Fitting a nanobody to the strands of a transposase

How do you cover a greasy protein surface without stranding the charges scattered across it? The target here, a transposase family protein from Bacillaceae, offers beta strands where valine, isoleucine and aromatic rings lie beside glutamate and lysine. Burying the first group is favorable, while burying the second is costly unless they find polar partners.

Target sequence: MRETLKQLDSRLNVVYIIHHSQLLELVVFLESKSSKCPECNDYTSKRHSAYMRKIFDLPFQNKAVILHVKSYKWFCENDTCKRKIFTERLPWIDCHRRTKRLEEALRTIVFSTSAVQAEHVCRSLKMPVSHDTLLRLVYRTSLLRRESPFHRYR

Starting nanobody: QVQLVESGGGSVQAGGSLRLSCAASGSTSRLVKFGWFRQAPGKEREGVAALIRPFGDTYYANSVKGRFTVSLDNAKNTVYLQMNSLKPEDTALYYCAASPYLITERLGPGDYDYWGQGTQVTVSA

Modelled complex:
């Protein structure tokens, strides 16, 4: 478990594990003494507050995985920067509240098989995907696609 | 199973204070989210405050922020709601709720699994 999370970010520390029959909720702390402002790229060590966000990750031992990531908001200490308070941008998180490694696995499945089989594989592997997620991945492809098979699952 | 029993309700004048208690019993070790809700006559049940056992993070409805404080005594398995600067609008039946799930919302009544019977709070003008 710890080794799997360290592959995402070495600063992640597991604080609490919540076990369910088909779901694993991991409460993790993103340990950091400084952060880089996304606007001006200056580093700061002045913390504003803490917050938590929900990030879906790859399944583990036949359970879906959600990360509850506790991390800091920071003050930007650059007086010339228009940003006053920020959150660290994490390169391993996708914009759809999933880890990039989960996103990559979903894309591989969607483009390797039919829509029906993609949905069966994801469900069997405990990959928490919505019907809309599968449709978005299909429609983003550069390949010619005249009709989406996922329409009947909406 | 989990049982939740509220106490500490009553009548108080506007500007006064009350402290609600919620004693949890049974299989309480798996509970990770605690909430206080209220329902005034003719209104929908609304979330008031929540506490997340990991880290002890607290969340409040805008209408009570700065006046109410939720806390947990792990040794007693008891959740408290300290209500200060009470207003007539705070008059309601107050419920304690708990969940073993952290993924669901914090102030949504549909996201909690266990409920108490409620305790009445009445604030007179």
């Amino acid at each position: 478990m710890r080794e799997t999370l360290k592959q995402l970010d070495s600063r992640l520390n597991v604080v609490y594990i919540i076990h369910h029959s088909q779901l694993l909720e991991l409460v993790v702390f993103l340990e950091s003494k400084s952060s880089k402002c996304p606007e001006c790229n200056d580093y700061t060590s002045k913390r504003h507050s803490a917050y938590m966000r929900k990030i879906f990750d790859l399944p583990f031992q036949n359970k879906a995985v959600i990360l509850h990531v506790k991390s800091y908001k920071w003050f930007c200490e650059n007086d010339t920067c228009k940003r006053k308070i920020f959150t660290e941008r994490l390169p391993w998180i996708d914009c759809h509240r999933r880890t990039k490694r989960l996103e990559e696995a979903l894309r591989t499945i969607v483009f390797s098989t039919s829509a029906v089989q993609a949905e069966h594989v994801c469900r069997s592997l405990k990959m928490p995907v919505s019907h809309d997620t599968l449709l978005r991945l299909v429609y983003r492809t550069s390949l010619l696609r005249r009709e989406s098979p996922f329409h009947r699952y909406r | 199973q989990v049982q939740l029993v509220e106490s500490g309700g009553g009548s108080v004048q506007a500007g006064g204070s009350l402290r609600l208690s919620c004693a949890a019993s049974g299989s309480t070790s798996r509970l990770v989210k605690f909430g206080w809700f209220r329902q005034a006559p003719g209104k929908e049940r609304e979330g008031v405050a929540a506490l997340i056992r990991p880290f002890g993070d607290t969340y409040y409805a805008n209408s009570v922020k700065g006046r109410f404080t939720v806390s947990l005594d792990n040794a007693k398995n008891t959740v408290y709601l300290q209500m200060n600067s009470l207003k007539p609008e705070d008059t309601a039946l107050y419920y304690c709720a708990a969940s073993p799930y952290l993924i669901t919302e914090r102030l949504g009544p549909g996201d909690y699994d266990y409920w108490g019977q409620g305790t009445q709070v009445t604030v007179s003008a």

Every structure and binding outcome here is computed, not measured. Residues are numbered sequentially along each chain, without an antibody scheme.

At the start, the binder's CDR1 rests V32 on target I18 and hydrogen bonds through R30 to the backbone of target H19. CDR2 contributes P54, F55 and D57, and CDR3 contributes Y101, L102 and I103. A script picks the swaps, all in the binder, and applies them to the parent sequence, meaning the best design so far. Only an improvement replaces it.

Design 1. Q: With F55V, D57L, Y101F and I103V, would the complex be more or less stable? A: Far less stable, by prediction. In the parent sequence, binder F55 covers target V15, V27, F29, M52 and K70, and binder D57 forms a salt bridge with that lysine. Valine offers less surface and leucine has no charge, both plausible costs, but no reliable pose emerges to show the new contacts.

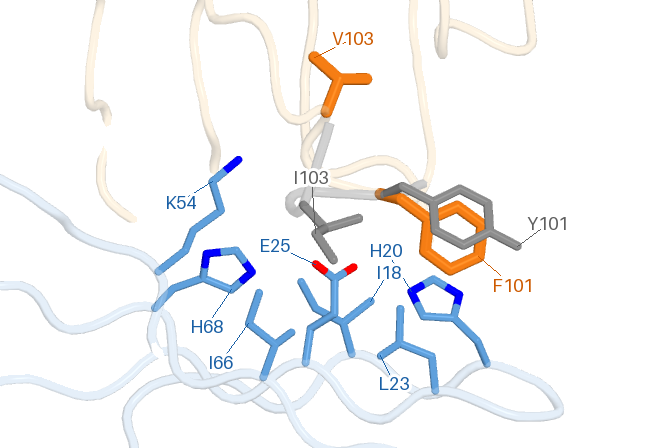
I103V and Y101F laid onto the parent's pose near target H20, L23 and E25, with old side chains gray, new ones orange and target residues blue. Throughout, dashed lines are the polar contacts of just the one model drawn; the text counts only contacts that most of the models share.

Design 2. Q: Would S29D, D57E, I103L and R106V make the nanobody bind any differently? A: Yes, it is predicted to bind far more weakly. Binder S29 and R106 only graze the target, whereas I103 nestles against target L23, E25, F56 and I66. Moving its branch point, or lengthening the acid at binder position 57, may spoil the fit, though the new pose is too uncertain to tell.

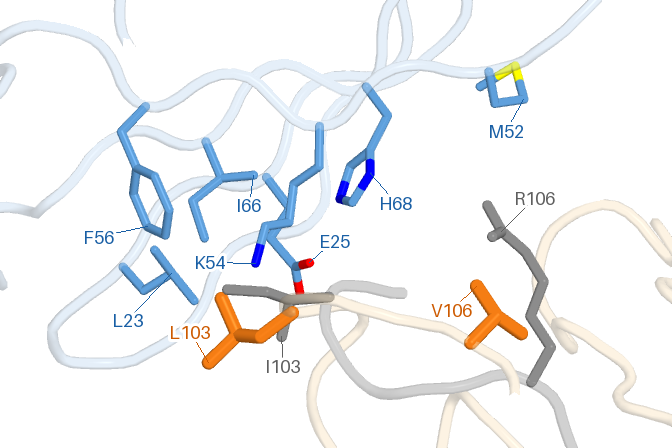
I103L and R106V, with target L23, E25, M52 and I66.

Design 3. Q: I52Y, P54I and I103L would impair recognition of the target. True? A: True, predicted recognition suffers badly. In the parent sequence, binder P54 lies on target Y16 and V27, while I52 has no lasting partner. The variant cannot be placed with confidence. I103L recurs from the previous design, making it a suspect, but it is not tested alone.

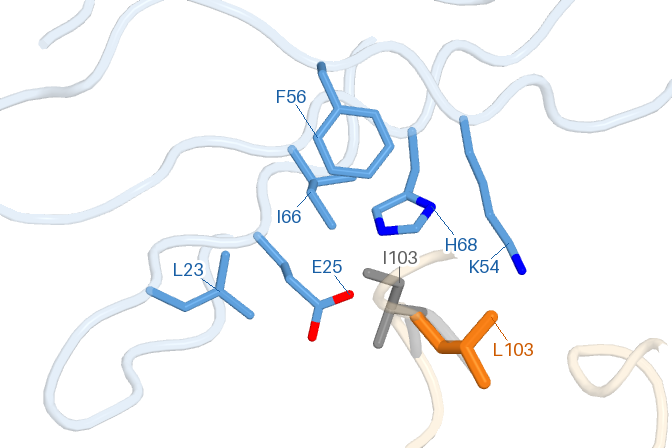
I103L among target L23, E25, F56 and I66.

Design 4. Q: Do V32I and Y101L make this a weaker binder? A: Yes, a much weaker one in the prediction. Beforehand, binder V32 meets target I18 and binder Y101 meets target H20; afterward, there is no dependable pose. An extra carbon may crowd the first contact, and leucine lacks a flat ring to lay against histidine.

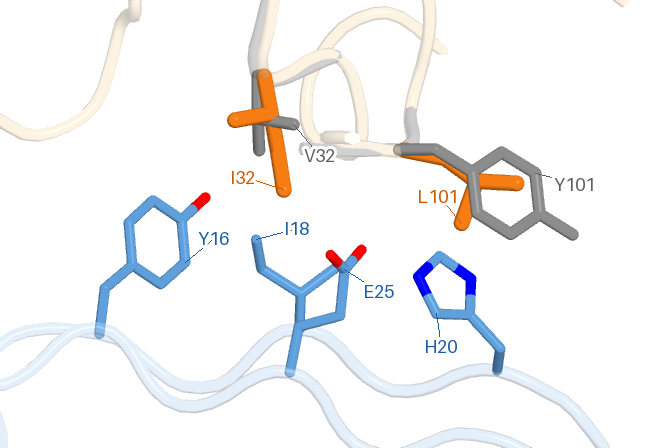
Y101L and V32I on the parent's pose, beside target I18 and H20.

Design 5. Q: If I52F and Y replacing isoleucine in I103Y go in, is the complex more or less stable? A: More stable, as modelled. Binder F52 reaches target M52, giving an idle CDR2 position a hydrophobic partner. Binder Y103 gives up target F56 but still packs against target L23, E25 and I66, and keeps its backbone hydrogen bonds to target E25 and K54. Either ring could explain the gain, and both swaps carry forward.

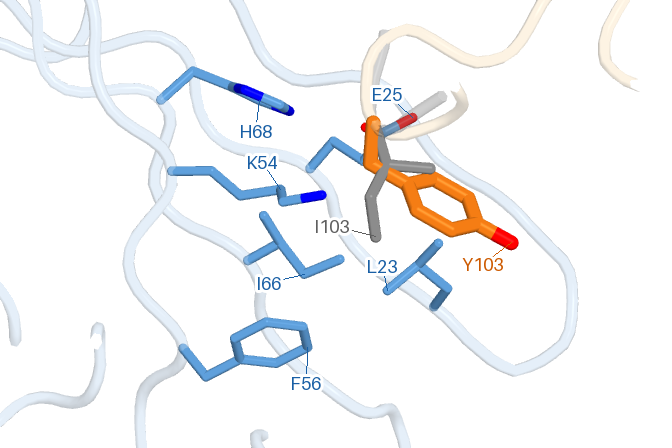
I103Y with target L23, E25, K54 and I66.

Design 6. Q: Would P54I, F55I, Y101F and L107F change binding? A: Yes, predicted binding is stronger. Binder I54 keeps target Y16 and trades target V27 for I18. Binder I55 retains only target M52 and K70, so broader coverage is apparently not always better. Binder F101 stays on target H20 without the hydroxyl, and binder F107 makes no persistent contact. No swap can claim the credit alone; all four join the parent sequence.

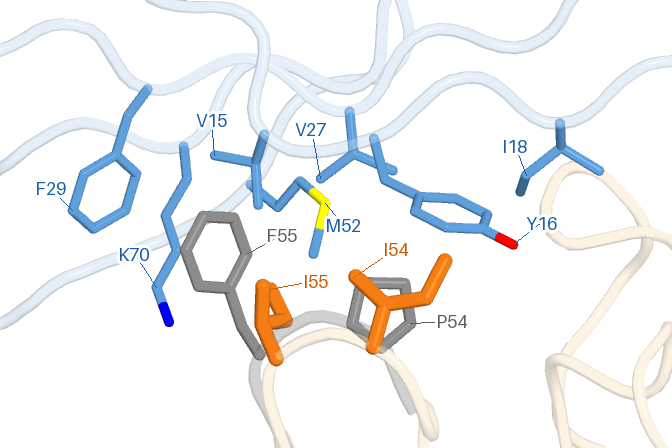
F55I and P54I with target Y16, I18, V27, M52 and K70.

Design 7. Q: D57S, Y59W, P100F and L102I would hurt recognition. True? A: True, and severely so in the prediction. No trustworthy pose remains. Serine removes the charge paired with target K70, while large rings replace residues that only skim the target. Binder L102 normally touches target I18 and H68 and hydrogen bonds through its backbone to target E25, an arrangement that branching nearer the backbone might disturb.

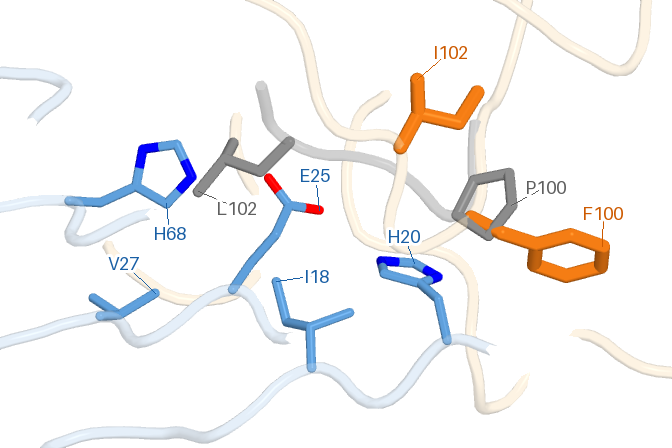
L102I and P100F on the parent's pose, near target I18, E25 and H68.

Design 8. Q: Might R106Y, G108S and Y112Q weaken the binder? A: No, it is in fact predicted to be stronger. None of these CDR3 positions holds a steady target contact, before or after. Elsewhere, binder I55 gains target F29 and loses M52, and binder I54 loses target I18. These contacts don't explain the gain, though an effect on loop shape is possible. All three swaps are kept.

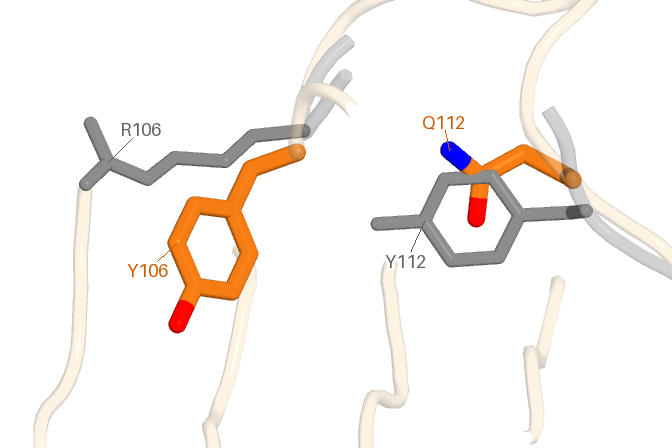
Y112Q and R106Y, with no target residue near enough to draw.

Design 9. Q: Would I54G, P100L and F101Y leave the complex more or less stable? A: Much less stable, computationally. Glycine deletes the side chain resting on target Y16, and losing proline frees the backbone just ahead of CDR3's contact residues. Both loops may loosen, but without a credible pose that remains an inference.

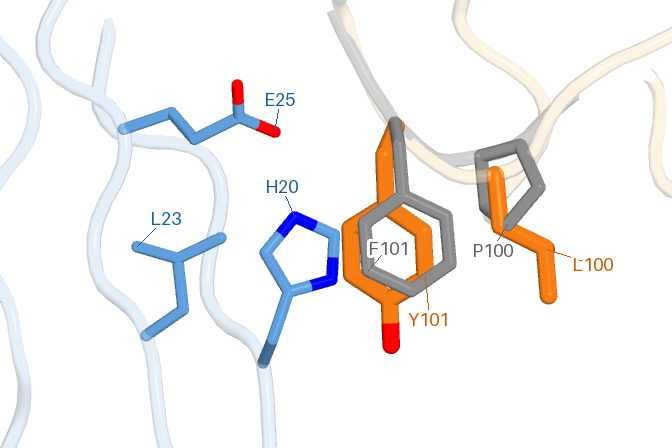
F101Y and P100L on the parent's pose, near target H20, L23 and E25.

Design 10. Q: Does binding differ with T28V, I55F, F101Y and Y103L? A: Yes, it is expected to be far weaker. The pose shifts. Binder F55 picks up target V15, V27 and M52 but loses F29, binder Y101 adds target I18, and binder V28 stays unengaged. Binder L103 keeps the backbone hydrogen bonds yet loses target L23. Leucine here again accompanies a large drop, suggesting that side-chain shape matters too.

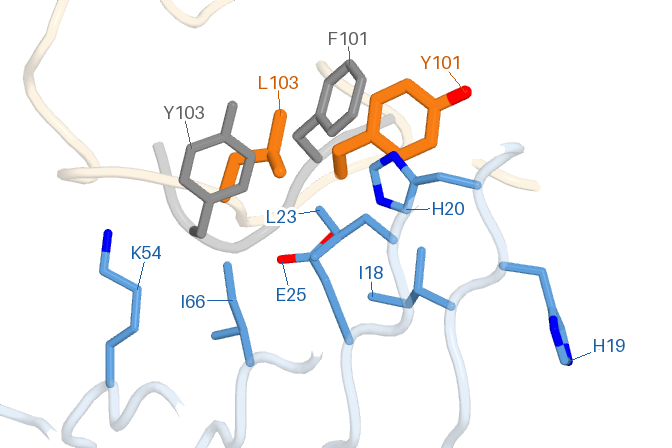
Y103L and F101Y with target I18, H20, L23 and E25.

Design 11. Q: V32I, I54S, I55L and E105D would impair recognition. True? A: True, modelled recognition falls sharply. Binder E105 has no regular partner, but the other swaps alter packing on target I18, Y16, F29 and K70. Small, polar serine seems a poor replacement for isoleucine against the ring of target Y16, although the new contacts cannot be resolved.

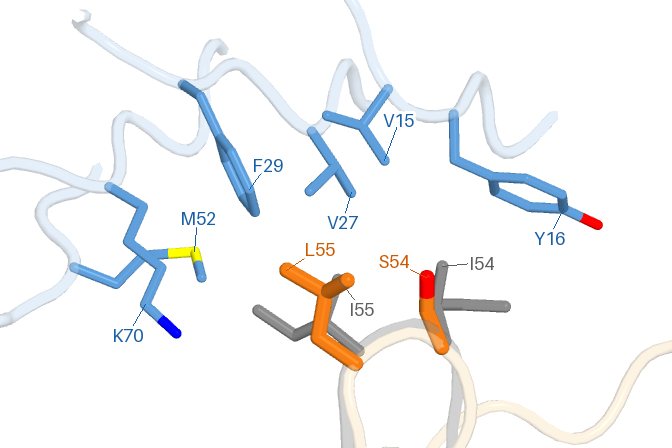
I55L and I54S on the parent's pose, near target Y16, F29 and K70.

Design 12. Q: Is the binder weaker with F52W, I55Q and F101H? A: Yes, far weaker by prediction. In the parent sequence, binder F52 now lies on target V27, binder I55 on target F29 and K70, and binder F101 on target H20. The variant has no convincing pose. Extra bulk at the first position or added polarity at the others could be responsible.

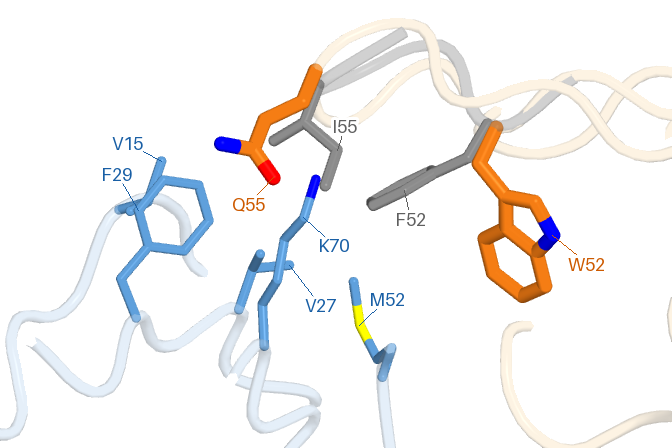
I55Q and F52W on the parent's pose, near target V27, F29 and K70.

Design 13. Q: Do V32L and L102F make the complex more or less stable? A: Far less stable, as computed. Binder V32 and L102 both lean on target I18, so enlarging them together may overfill a shared space, however hydrophobic the replacements are. The resulting pose is too doubtful to confirm this.

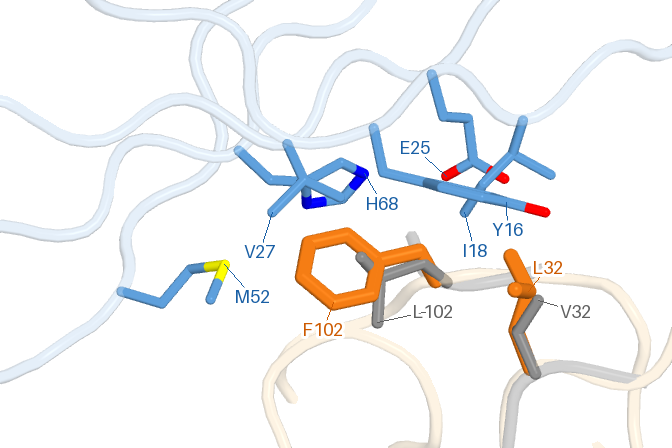
L102F and V32L on the parent's pose, around target I18, E25 and H68.

Design 14. Q: Would F101Y and Y103D alter binding? A: Yes, predicted binding is much weaker. Binder Y103 sits against target L23, I66 and E25. Aspartate would remove the ring from those hydrophobic neighbors and put a negative charge beside the glutamate. That is a likely cause, though no clear pose is obtained.

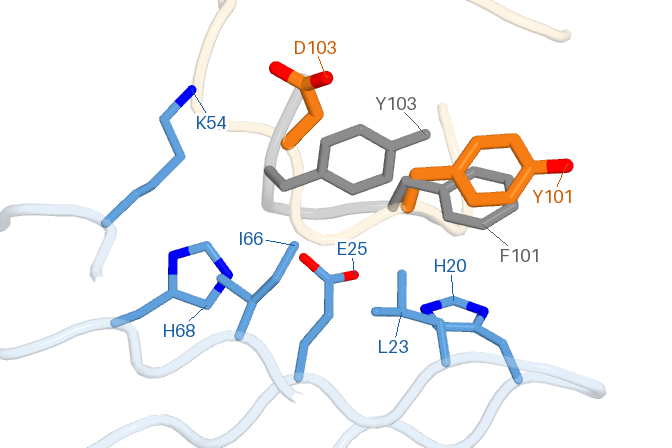
Y103D and F101Y on the parent's pose, near target H20, L23, E25 and I66.

Design 15. Q: F52Y, I55F and F101Y would harm recognition. True? A: True, the predicted loss is large. Binder Y52 lets go of target V27 and finds no steady replacement. Binder F55 touches target V27, M52 and K70 but misses F29, while binder Y101 adds target L23 to H20. The CDR2 rings may be competing for the same patch.

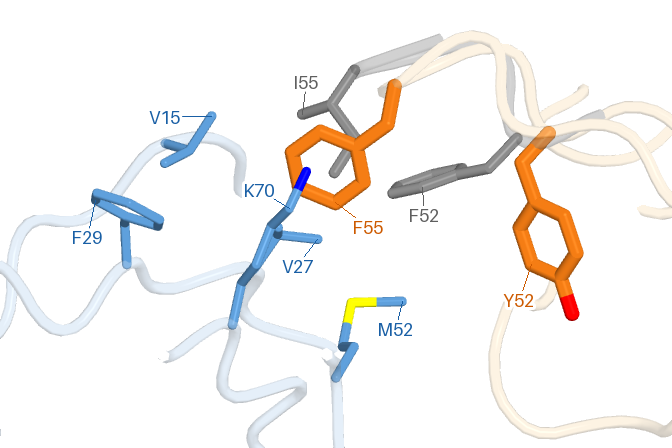
I55F and F52Y with target V27, F29, M52 and K70.

Design 16. Q: Could F101Y and Y103W make for a weaker binder? A: Not weaker, just about equivalent in the prediction. Binder W103 preserves the backbone hydrogen bonds and packing on target E25 and I66, exchanging target L23 for F150 and H151. Binder Y101 adds target R154. The parent sequence stays, but design 14 differs from this one only at position 103, so tryptophan is clearly favored there over aspartate.

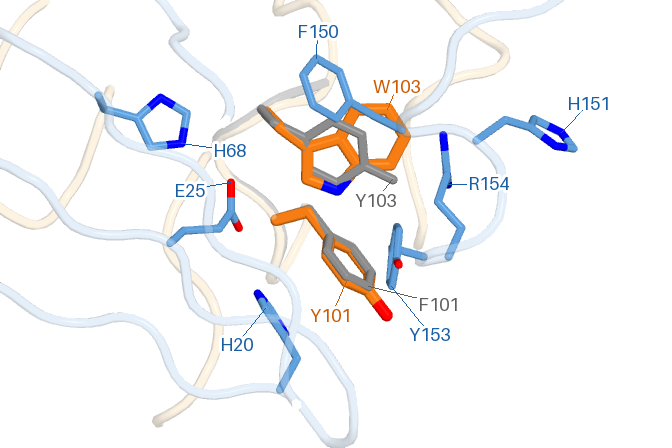
Y103W and F101Y, with the old binder laid onto the new pose, near target H20, E25, F150, H151 and R154.

Design 17. Q: With F52Y and F101Y, is the complex more or less stable? A: Less stable, as modelled. Binder Y52 moves from target V27 to M52, and binder I55 trades target F29 for M52. Binder Y101 gains packing on target Y153 and hydrogen bonds to the backbone of target Y153 and R154, apparently without compensating. Design 15 adds only I55F and falls further, which supports isoleucine at that position.

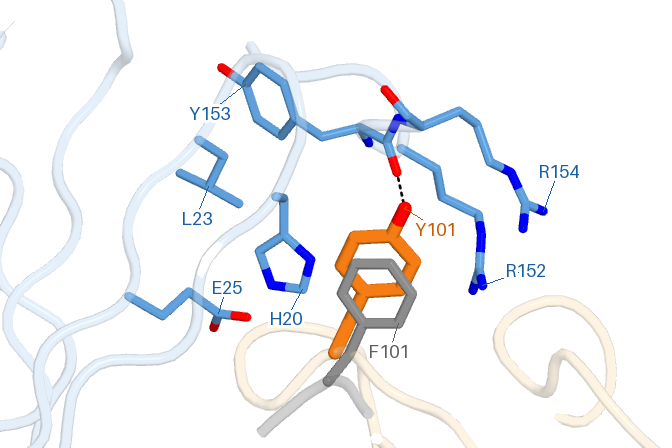
F101Y with target H20, Y153 and R154.

The best overall is design 8, predicted to bind far better than the start, with a confidently modelled interface. It carries I52F, P54I, F55I, Y101F, I103Y, R106Y, L107F, G108S and Y112Q.

Final nanobody: QVQLVESGGGSVQAGGSLRLSCAASGSTSRLVKFGWFRQAPGKEREGVAALFRIIGDTYYANSVKGRFTVSLDNAKNTVYLQMNSLKPEDTALYYCAASPFLYTEYFSPGDQDYWGQGTQVTVSA

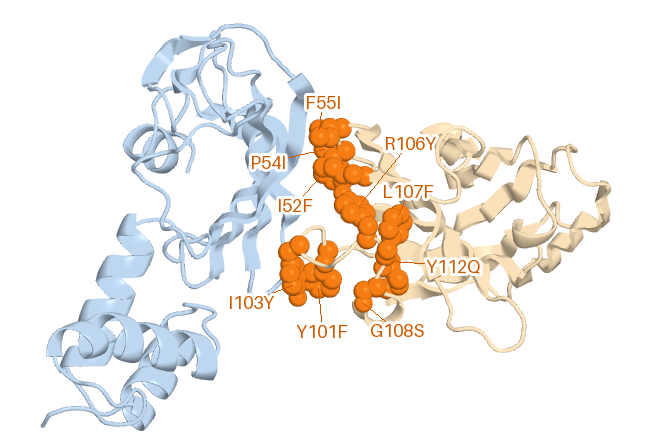
The whole final complex, with the target pale blue, the binder pale orange and side chains that differ from the start as orange spheres.

What does this target want? The predictions favor closely fitted hydrophobic side chains, with polar partners for its charges. In the binder's CDR3, that means F101 on target H20, L102 on target I18 and H68, and tyrosine or perhaps tryptophan at 103, against target E25 and I66. The backbone of this stretch hydrogen bonds to target E25 and K54. Further along the loop, Y106, S108 and Q112 help as a group without steady contacts.

In CDR2, the favored set is F52 on target V27, I54 on target Y16, I55 on target F29 and K70, and D57 pairing with that lysine. In CDR1, compact V32 suits target I18.

The predictions argue against aspartate at binder position 103 and, more tentatively, leucine there or a return to phenylalanine at 55. Be wary also of enlarging binder residues 32 and 102, making 52, 54 or 55 more polar, or replacing D57 or P100. Those swaps appear only alongside others, so their individual costs remain uncertain.